# Antibody variants against a GyrI-like domain protein

Target, a GyrI-like small molecule binding domain-containing protein from Eubacteriales: MPTTTYIIRFAHRAPTHSAPYEEQEHTTLAAAWESFRFFAEPDSAEVYSQIELVEYRYAEDTERMIARMEFSF

Starting antibody Fv: VH: QVQLLQGGAGLLKPSETLSLTCAVYGGSVSSSRWSWIRQPPGKGLEWIGEITPRGRSHYNPSLESRISISVDTSKNQVFLRVRFVTAADTAVYFCSGPYVDPSTDTVYNIWGQGTMVTVSS VL: DIVMTQSPLSLPVTPGEPASISCRSSQSLQNEFGVNLIVWYLQKPGQAPHLLIYLASIRLSGVPGRFSGSGSGTDFTLKISRVEVEDVGVYYCMQTFQHPYTFGQGTKLEIK

Modelled complex:
């Protein structure tokens, strides 16, 4: 049973979006990293203002930033 | 399981164009970054370029003026072209890329079998 | 370009003994959050390389537990706790911090 999860957070450019961000969970850092790299392309800037990859630890209820991509205009 | 099968001609004369293919089986060519890596006989590995899922290419500056990497989504293939080859381009050429199995959340690093390319002197 | 320097370049070992391979980069491979963007490959004789260690220390699925990666910044190590005959081949580190990606020269591990 994993005590750690890896979360990719997608922040939408449109502030009135009913879901202001999206999340994608992974059980391994390797998979999370590859998924983050997939979305961290310039074309994502059309939809997202930012993509983050965090490590979340359930027992401590803490998270640590692993990677972040901010998209400019 | 995703597999890469390489194709293309392996014997060239100087100044010809090297053309290699990398066919993706068991997955989509649009789902991963695909890299080309070469290895001269008896020597180390050299990354020569990549193409992203959205079709954006990045090349090693040492080859940038002569190289192109592209994708044909209808054939599910990655292509490598190297123009004006010389004896220095003699190497085994590999295609490679990651695959994340969504059902198990497992990363695989997948390589083609390699294509020996010889440029005659 | 980031230069990756491996040592030793040739590593004869007796089966059952440990092995250690060093890789040093000409600049830090660590991102702003402390993640080291370096991988380790093994190329067995006559084969394509295959990935052993991801992000300096993550062992991929199917890679035996005797392999471990460590290090930070510019100094990285691959260790094999007990070498087996099937471990022979050439080991490469590769930085994935910035384009162009670059490999170390390789370390040939042999059974003596």
């Amino acid at each position: 049973m994993p005590t750690t999860t890896y979360i990719i957070r997608f922040a939408h450019r449109a502030p009135t979006h009913s879901a202001p961000y999206e999340e994608q969970e992974h059980t391994t850092l390797a998979a999370a990293w590859e998924s983050f790299r997939f979305f961290a392309e310039p074309d994502s800037a059309e939809v997202y203002s930012q993509i983050e990859l965090v490590e979340y630890r359930y027992a401590e209820d803490t998270e640590r930033m692993i990677a972040r991509m901010e998209f400019s205009f | 399981q995703v597999q890469l099968l390489q194709g293309g001609a392996g014997l060239l004369k100087p100044s010809e164009t090297l053309s290699l293919t990398c066919a993706v089986y068991g997955g989509s060519v649009s789902s991963s970054r695909w890299s080309w890596i070469r290895q001269p006989p008896g020597k180390g590995l050299e990354w020569i370029g990549e193409i992203t899922p959205r079709g954006r290419s990045h090349y090693n500056p040492s080859l940038e003026s002569r190289i192109s990497i592209s994708v044909d989504t209808s054939k599910n293939q990655v292509f490598l072209r190297v123009r004006f080859v010389t004896a220095a381009d003699t190497a085994v050429y590999f295609c490679s890329g990651p695959y994340v199995d969504p059902s198990t959340d497992t990363v695989y690093n997948i390589w083609g079998q390699g294509t020996m390319v010889t440029v005659s002197s | 370009d980031i230069v990756m320097t491996q040592s030793p370049l040739s590593l004869p070992v007796t089966p059952g003994e440990p092995a250690s391979i060093s890789c040093r980069s000409s600049q830090s491979l660590q991102n702003e959050f402390g993640v080291n963007l370096i991988v380790w490959y093994l190329q067995k004789p006559g084969q394509a390389p295959h990935l052993l260690i991801y992000l300096a220390s993550i062992r991929l699925s199917g890679v035996p537990g005797r392999f471990s990666g460590s290090g930070s910044g510019t100094d990285f190590t691959l260790k094999i706790s007990r070498v087996e005959v099937e471990d022979v081949g050439v080991y490469y580190c590769m930085q994935t911090f910035q384009h162009p990606y670059t490999f170390g020269q390789g370390t040939k591990l042999e059974i003596k």

The site centred on a target helix carrying Trp33, Glu34, Arg37 and Phe38. The heavy chain also reached His26 to Thr28 and Glu41 to Asp43, while the light chain covered Leu29 and the strand from Met65 to Arg68. Antibody residues are marked heavy or light and numbered sequentially along each chain; unmarked residues are the target's.

Every structure and binding outcome here was computed, not measured.

## Heavy Pro53 to arginine

Arginine in place of heavy Pro53, in CDR-H2, ranked level with the starting design and was not kept. Both side chains lay against Phe38, and the added charge found no partner.

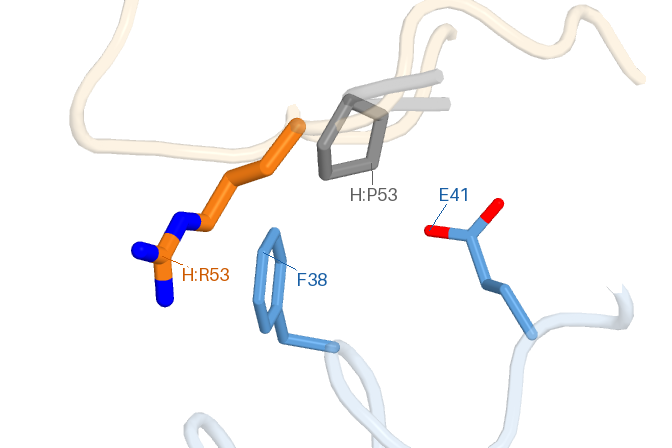
Arginine in place of heavy Pro53 near Phe38 and Glu41, with the old side chain gray, the new one orange and target residues blue. Throughout, dashed lines are the polar contacts of just the one model drawn; the text follows the consensus of the predictions, so the two can differ.

## Heavy Pro98 to leucine, light His99 to tyrosine

Predicted affinity increased with leucine in place of heavy Pro98 and tyrosine in place of light His99, and both were kept. The CDR-H3 leucine rested against Glu34, as proline had, while neither residue at light 99 made steady contact. Elsewhere, heavy Arg33 gained a salt bridge to Glu41 and heavy Arg54 a hydrogen bond to Ser44. Neither change could be credited alone.

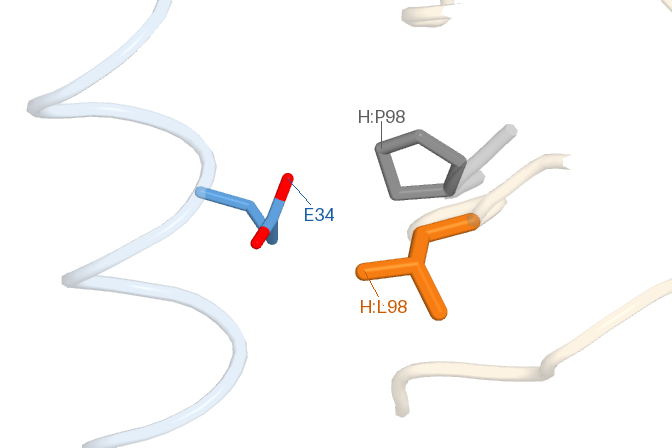
Leucine in place of heavy Pro98, beside Glu34.

## Light Phe33 to histidine

Histidine in place of light Phe33 ranked lower than the best design so far. The CDR-L1 phenylalanine had covered Met65, Ile66, Ala67 and Arg68. Histidine no longer reached Arg68, suggesting that a smaller, more polar ring suited this strand less well.

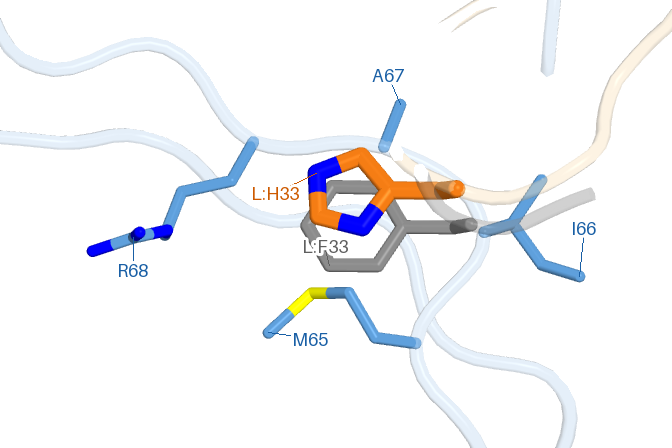
Histidine in place of light Phe33, along Met65 to Arg68.

## Heavy Thr52 to serine

Serine in place of heavy Thr52 was expected to help and was carried forward. It preserved the hydrogen bond to Glu41 without threonine's packing there. Heavy Arg54 gained a hydrogen bond to the Phe38 backbone, and heavy Arg56 settled against Glu41. Removing the methyl group may have let CDR-H2 fit more closely.

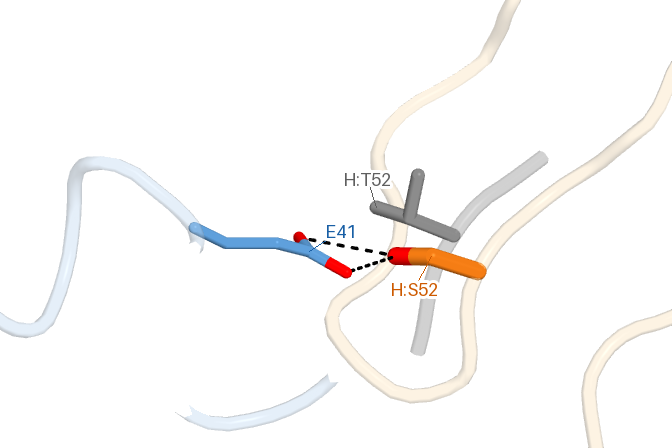
Serine in place of heavy Thr52, beside Glu41.

## Heavy Glu50 to histidine, light Tyr54 to arginine

With histidine in place of heavy Glu50 and arginine in place of light Tyr54, the variant ranked far lower. The glutamate had formed a salt bridge with Arg37. The framework tyrosine had lain on Ala30 and Trp33 and hydrogen-bonded to Glu34. No reliable binding arrangement emerged, so the new contacts were unknown, and either change could have been responsible.

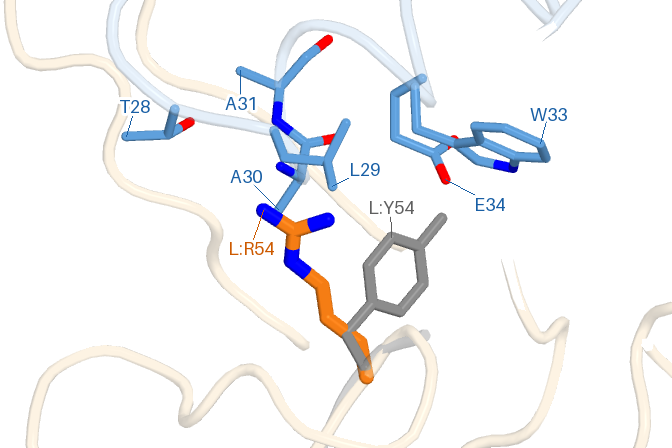
Arginine in place of light Tyr54, overlaid on the earlier design's pose near Ala30, Trp33 and Glu34.

## Heavy His58 to tyrosine, heavy Tyr108 to lysine, light Asn31 to glycine

Tyrosine in place of heavy His58, lysine in place of heavy Tyr108 and glycine in place of light Asn31 together ranked higher, becoming the best design so far. The tyrosine hydrogen-bonded to Glu41, where histidine had made no steady contact, although heavy Arg33 and Arg56 lost their salt bridges to that acid. Glycine gave up a hydrogen bond to the Ile66 backbone, and heavy 108 made no lasting contact before or after. The tyrosine's bond was a plausible but unisolated source of the gain.

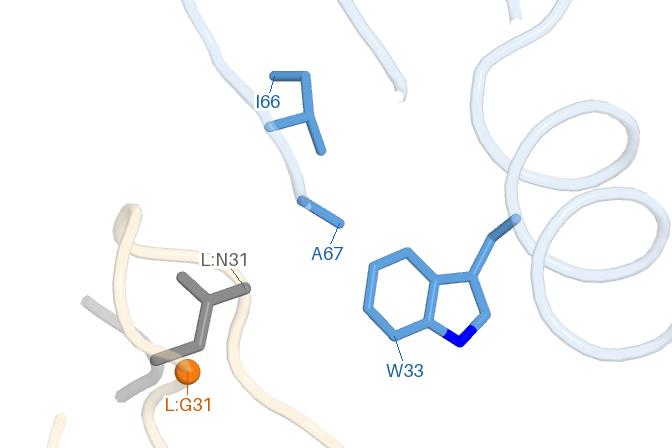
Glycine in place of light Asn31, near Trp33, Ile66 and Ala67.

## Heavy Pro53 to arginine, light Ile58 to threonine, light Pro100 to leucine

Combining arginine in place of heavy Pro53, threonine in place of light Ile58 and leucine in place of light Pro100 was expected to hurt. Arginine again met Phe38, and light 100 stayed out of steady contact. Threonine only grazed Leu29 and Ala30, which isoleucine had covered, and heavy Tyr58 lost its bond to Glu41. Since the arginine had been neutral earlier, thinner hydrophobic packing was one possible cause.

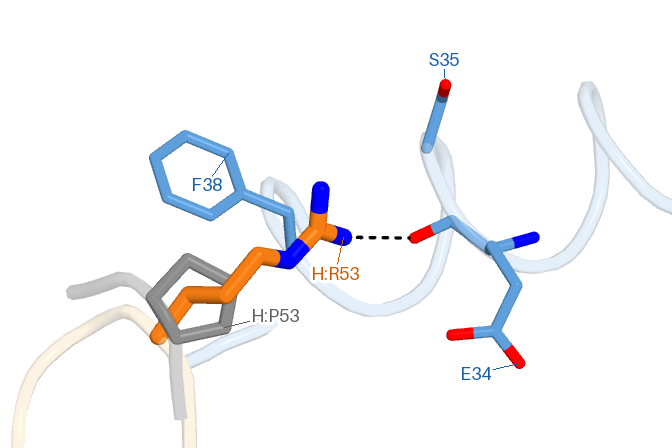
Arginine in place of heavy Pro53, near Glu34, Ser35 and Phe38.

## Light Leu55 to phenylalanine

Phenylalanine in place of light Leu55 decreased predicted affinity. The CDR-L2 ring added Ala30 to leucine's contacts with Leu29 and Trp33, but light Val35 and light Tyr54 both lost their packing on Trp33. The extra bulk probably crowded these neighbours.

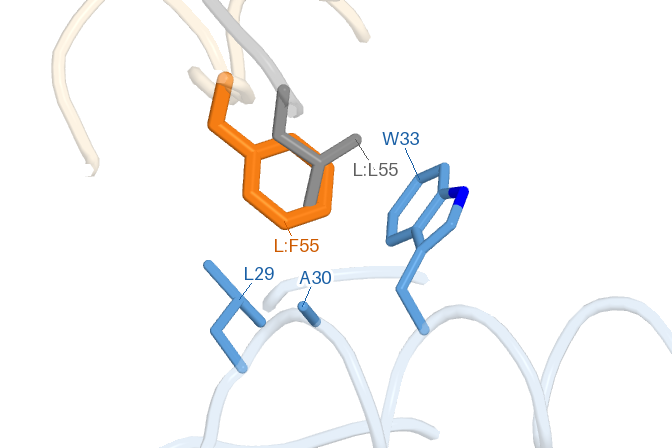
Phenylalanine in place of light Leu55, beside Leu29, Ala30 and Trp33.

## Heavy Glu50 to isoleucine, heavy Asp105 to asparagine

Predicted affinity fell sharply with isoleucine in place of heavy Glu50 and asparagine in place of heavy Asp105. Isoleucine forfeited the salt bridge to Arg37. Asparagine still hydrogen-bonded to His26 and Thr27, but lost aspartate's packing on His26 and the backbone-mediated bonds with Thr27 and Thr28. Both changes removed a negative charge, and either could have mattered.

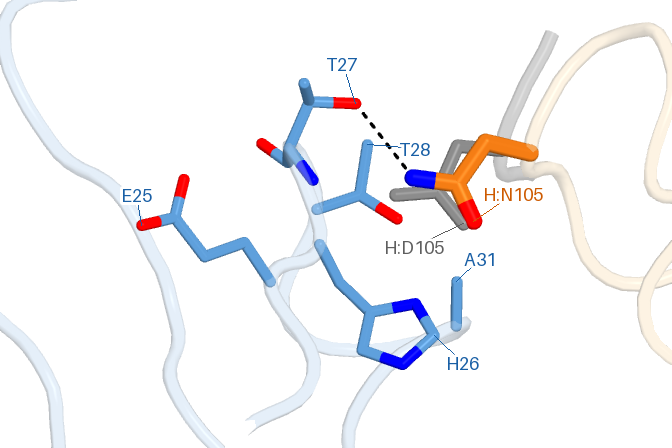
Asparagine in place of heavy Asp105, near His26, Thr27 and Thr28.

## Heavy Val100 to threonine, light Ile58 to leucine, light Tyr99 to isoleucine

Threonine in place of heavy Val100, leucine in place of light Ile58 and isoleucine in place of light Tyr99 left the ranking about the same and were not adopted. Threonine loosened valine's contact with Ala31, which heavy Val107 picked up. Leucine still covered Leu29 and Ala30, and light 99 lost only a glancing touch on Arg37.

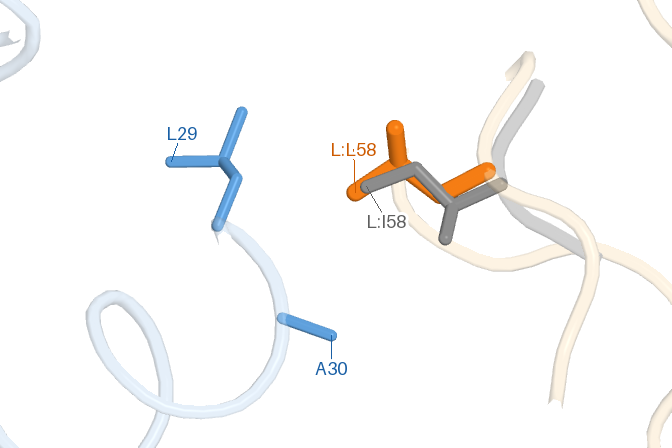
Leucine in place of light Ile58, beside Leu29 and Ala30.

## Heavy Arg33 to aspartate, heavy Ser52 to histidine, light Val35 to leucine

A variant with aspartate in place of heavy Arg33, histidine in place of heavy Ser52 and leucine in place of light Val35 ranked far lower. Arginine had paired with Glu34 despite sitting near the like charge of Arg37; aspartate paired with Arg37 instead. Histidine touched Glu41 without serine's hydrogen bond, and leucine added Ile66 to its Trp33 contact. The antibody shifted, and light Tyr101 lost a hydrogen bond to Arg37. Relieving the apparent repulsion did not rescue this combination.

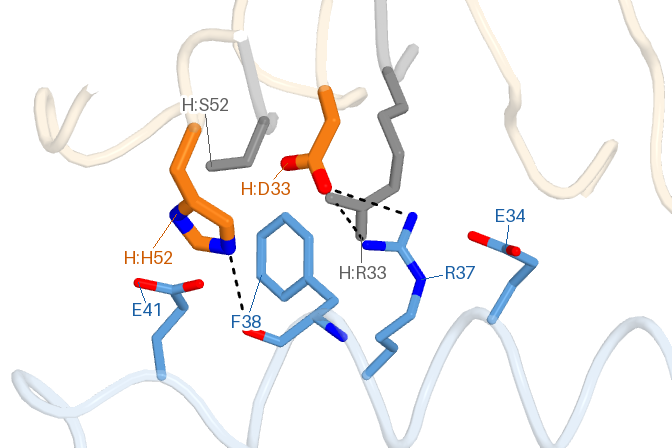
Aspartate in place of heavy Arg33 and histidine in place of heavy Ser52, near Glu34, Arg37, Phe38 and Glu41.

## Heavy Leu98 to valine, heavy Asp105 to serine, light Phe33 to histidine

Valine in place of heavy Leu98, serine in place of heavy Asp105 and histidine in place of light Phe33 were expected to hurt considerably. The shorter valine hardly reached Glu34. Serine bonded to Thr27 and Thr28 but lost His26, and histidine again missed Arg68. That histidine had already ranked lower alone, and the other losses may have compounded it.

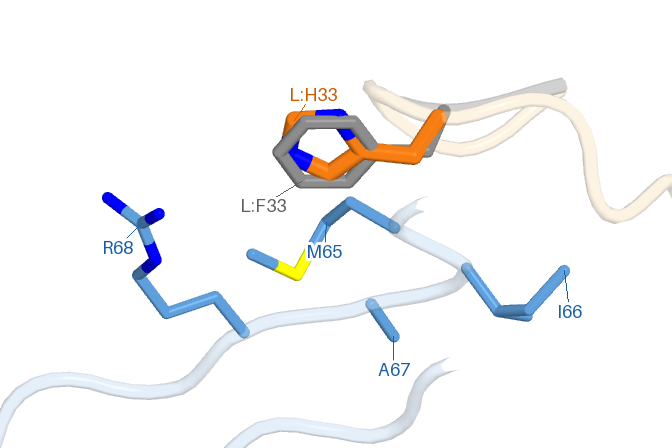
Histidine in place of light Phe33, beside Met65, Ile66, Ala67 and Arg68.

## Heavy Leu98 to isoleucine, light Ile38 to leucine, light Ile58 to leucine

Predicted affinity was essentially unchanged by isoleucine in place of heavy Leu98 and leucine in place of both light Ile38 and light Ile58, so none was kept. These swaps preserved size and hydrophobicity. Heavy 98 still met Glu34, light 58 still covered Leu29 and Ala30, and light 38 remained without steady contact.

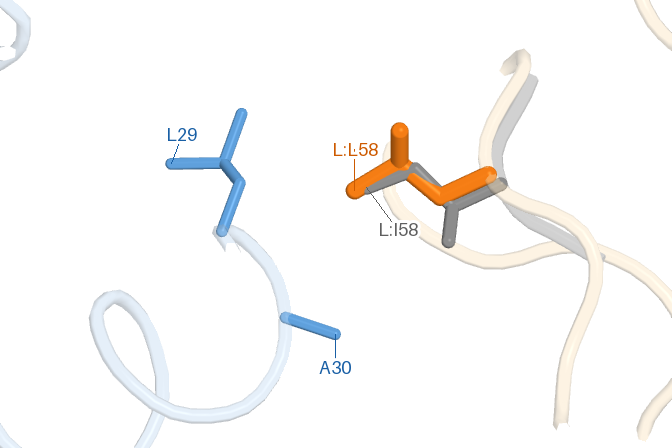
Leucine in place of light Ile58, next to Leu29 and Ala30.

## Heavy Tyr58 to tryptophan, heavy Leu98 to phenylalanine, light Phe33 to tyrosine

Tryptophan in place of heavy Tyr58, phenylalanine in place of heavy Leu98 and tyrosine in place of light Phe33 ranked far below the best design so far. Tryptophan lost the hydrogen bond to Glu41. Phenylalanine stayed against Glu34, but heavy Arg33 lost its salt bridge there, perhaps through crowding. Tyrosine exchanged packing on Arg68 for a hydrogen bond. The changes' separate effects were unresolved.

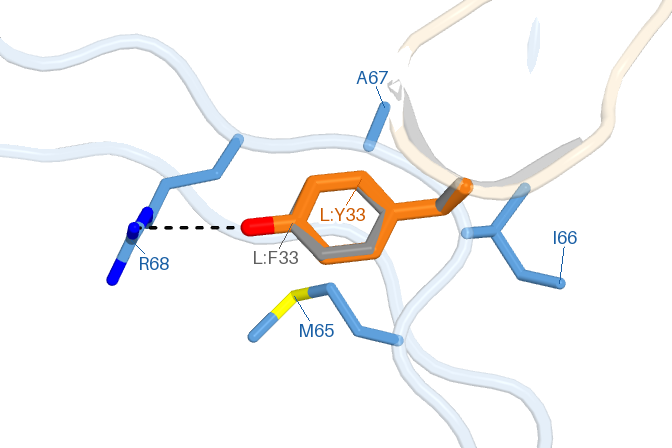
Tyrosine in place of light Phe33, along Met65 to Arg68.

## Heavy Arg54 to phenylalanine

Phenylalanine in place of heavy Arg54 ranked lower. It retained the packing on Phe38, Glu41 and Asp43 but could not reproduce arginine's hydrogen bonds to Ser44 and the Phe38 backbone. Heavy Ser52 also lost its bond to Glu41. This acidic patch apparently needed polar partners as well as bulk.

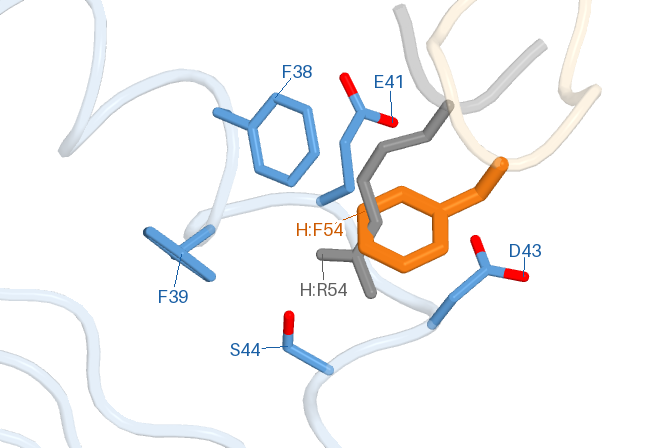
Phenylalanine in place of heavy Arg54, near Phe38, Glu41, Asp43 and Ser44.

## The best design and what the target favors

The best design overall carried heavy Ser52, Tyr58, Leu98 and Lys108 with light Gly31 and Tyr99. It ranked far higher than the start, and its interface was predicted with confidence.

Final Fv: VH: QVQLLQGGAGLLKPSETLSLTCAVYGGSVSSSRWSWIRQPPGKGLEWIGEISPRGRSYYNPSLESRISISVDTSKNQVFLRVRFVTAADTAVYFCSGLYVDPSTDTVKNIWGQGTMVTVSS VL: DIVMTQSPLSLPVTPGEPASISCRSSQSLQGEFGVNLIVWYLQKPGQAPHLLIYLASIRLSGVPGRFSGSGSGTDFTLKISRVEVEDVGVYYCMQTFQYPYTFGQGTKLEIK

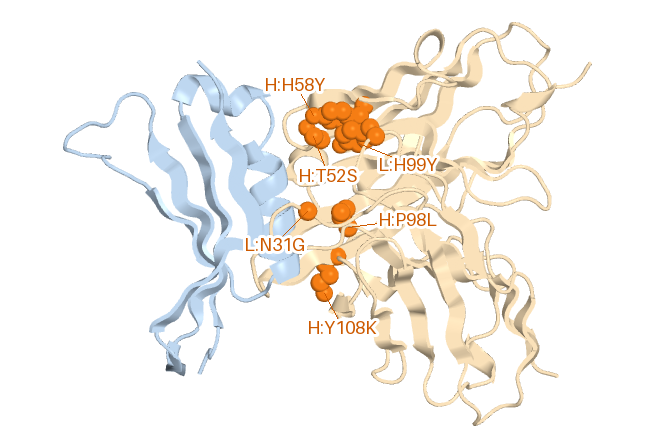
The final complex, with the target pale blue, the antibody pale orange and side chains differing from the start as orange spheres.

Around Glu41 to Ser44, the predictions favored hydrogen-bond donors: a small serine at heavy 52, arginine at heavy 54 and, less certainly, tyrosine at heavy 58. They also favored retaining heavy Arg33 opposite Glu34, heavy Glu50 opposite Arg37, heavy Asp105 at His26 to Thr28, and light Tyr54 across Trp33 and Glu34. Every variant altering one of those four ranked far lower, though each also carried other changes.

On the nonpolar surfaces, the predictions favored phenylalanine at light 33 for the strand, leucine at light 55 for Trp33, and isoleucine or leucine at light 58 for Leu29 and Ala30. Either of those also suited heavy 98, against Glu34. The clearest things to avoid were a smaller polar ring at light 33, aromatic bulk at light 55, and a side chain unable to donate hydrogen bonds at heavy 54.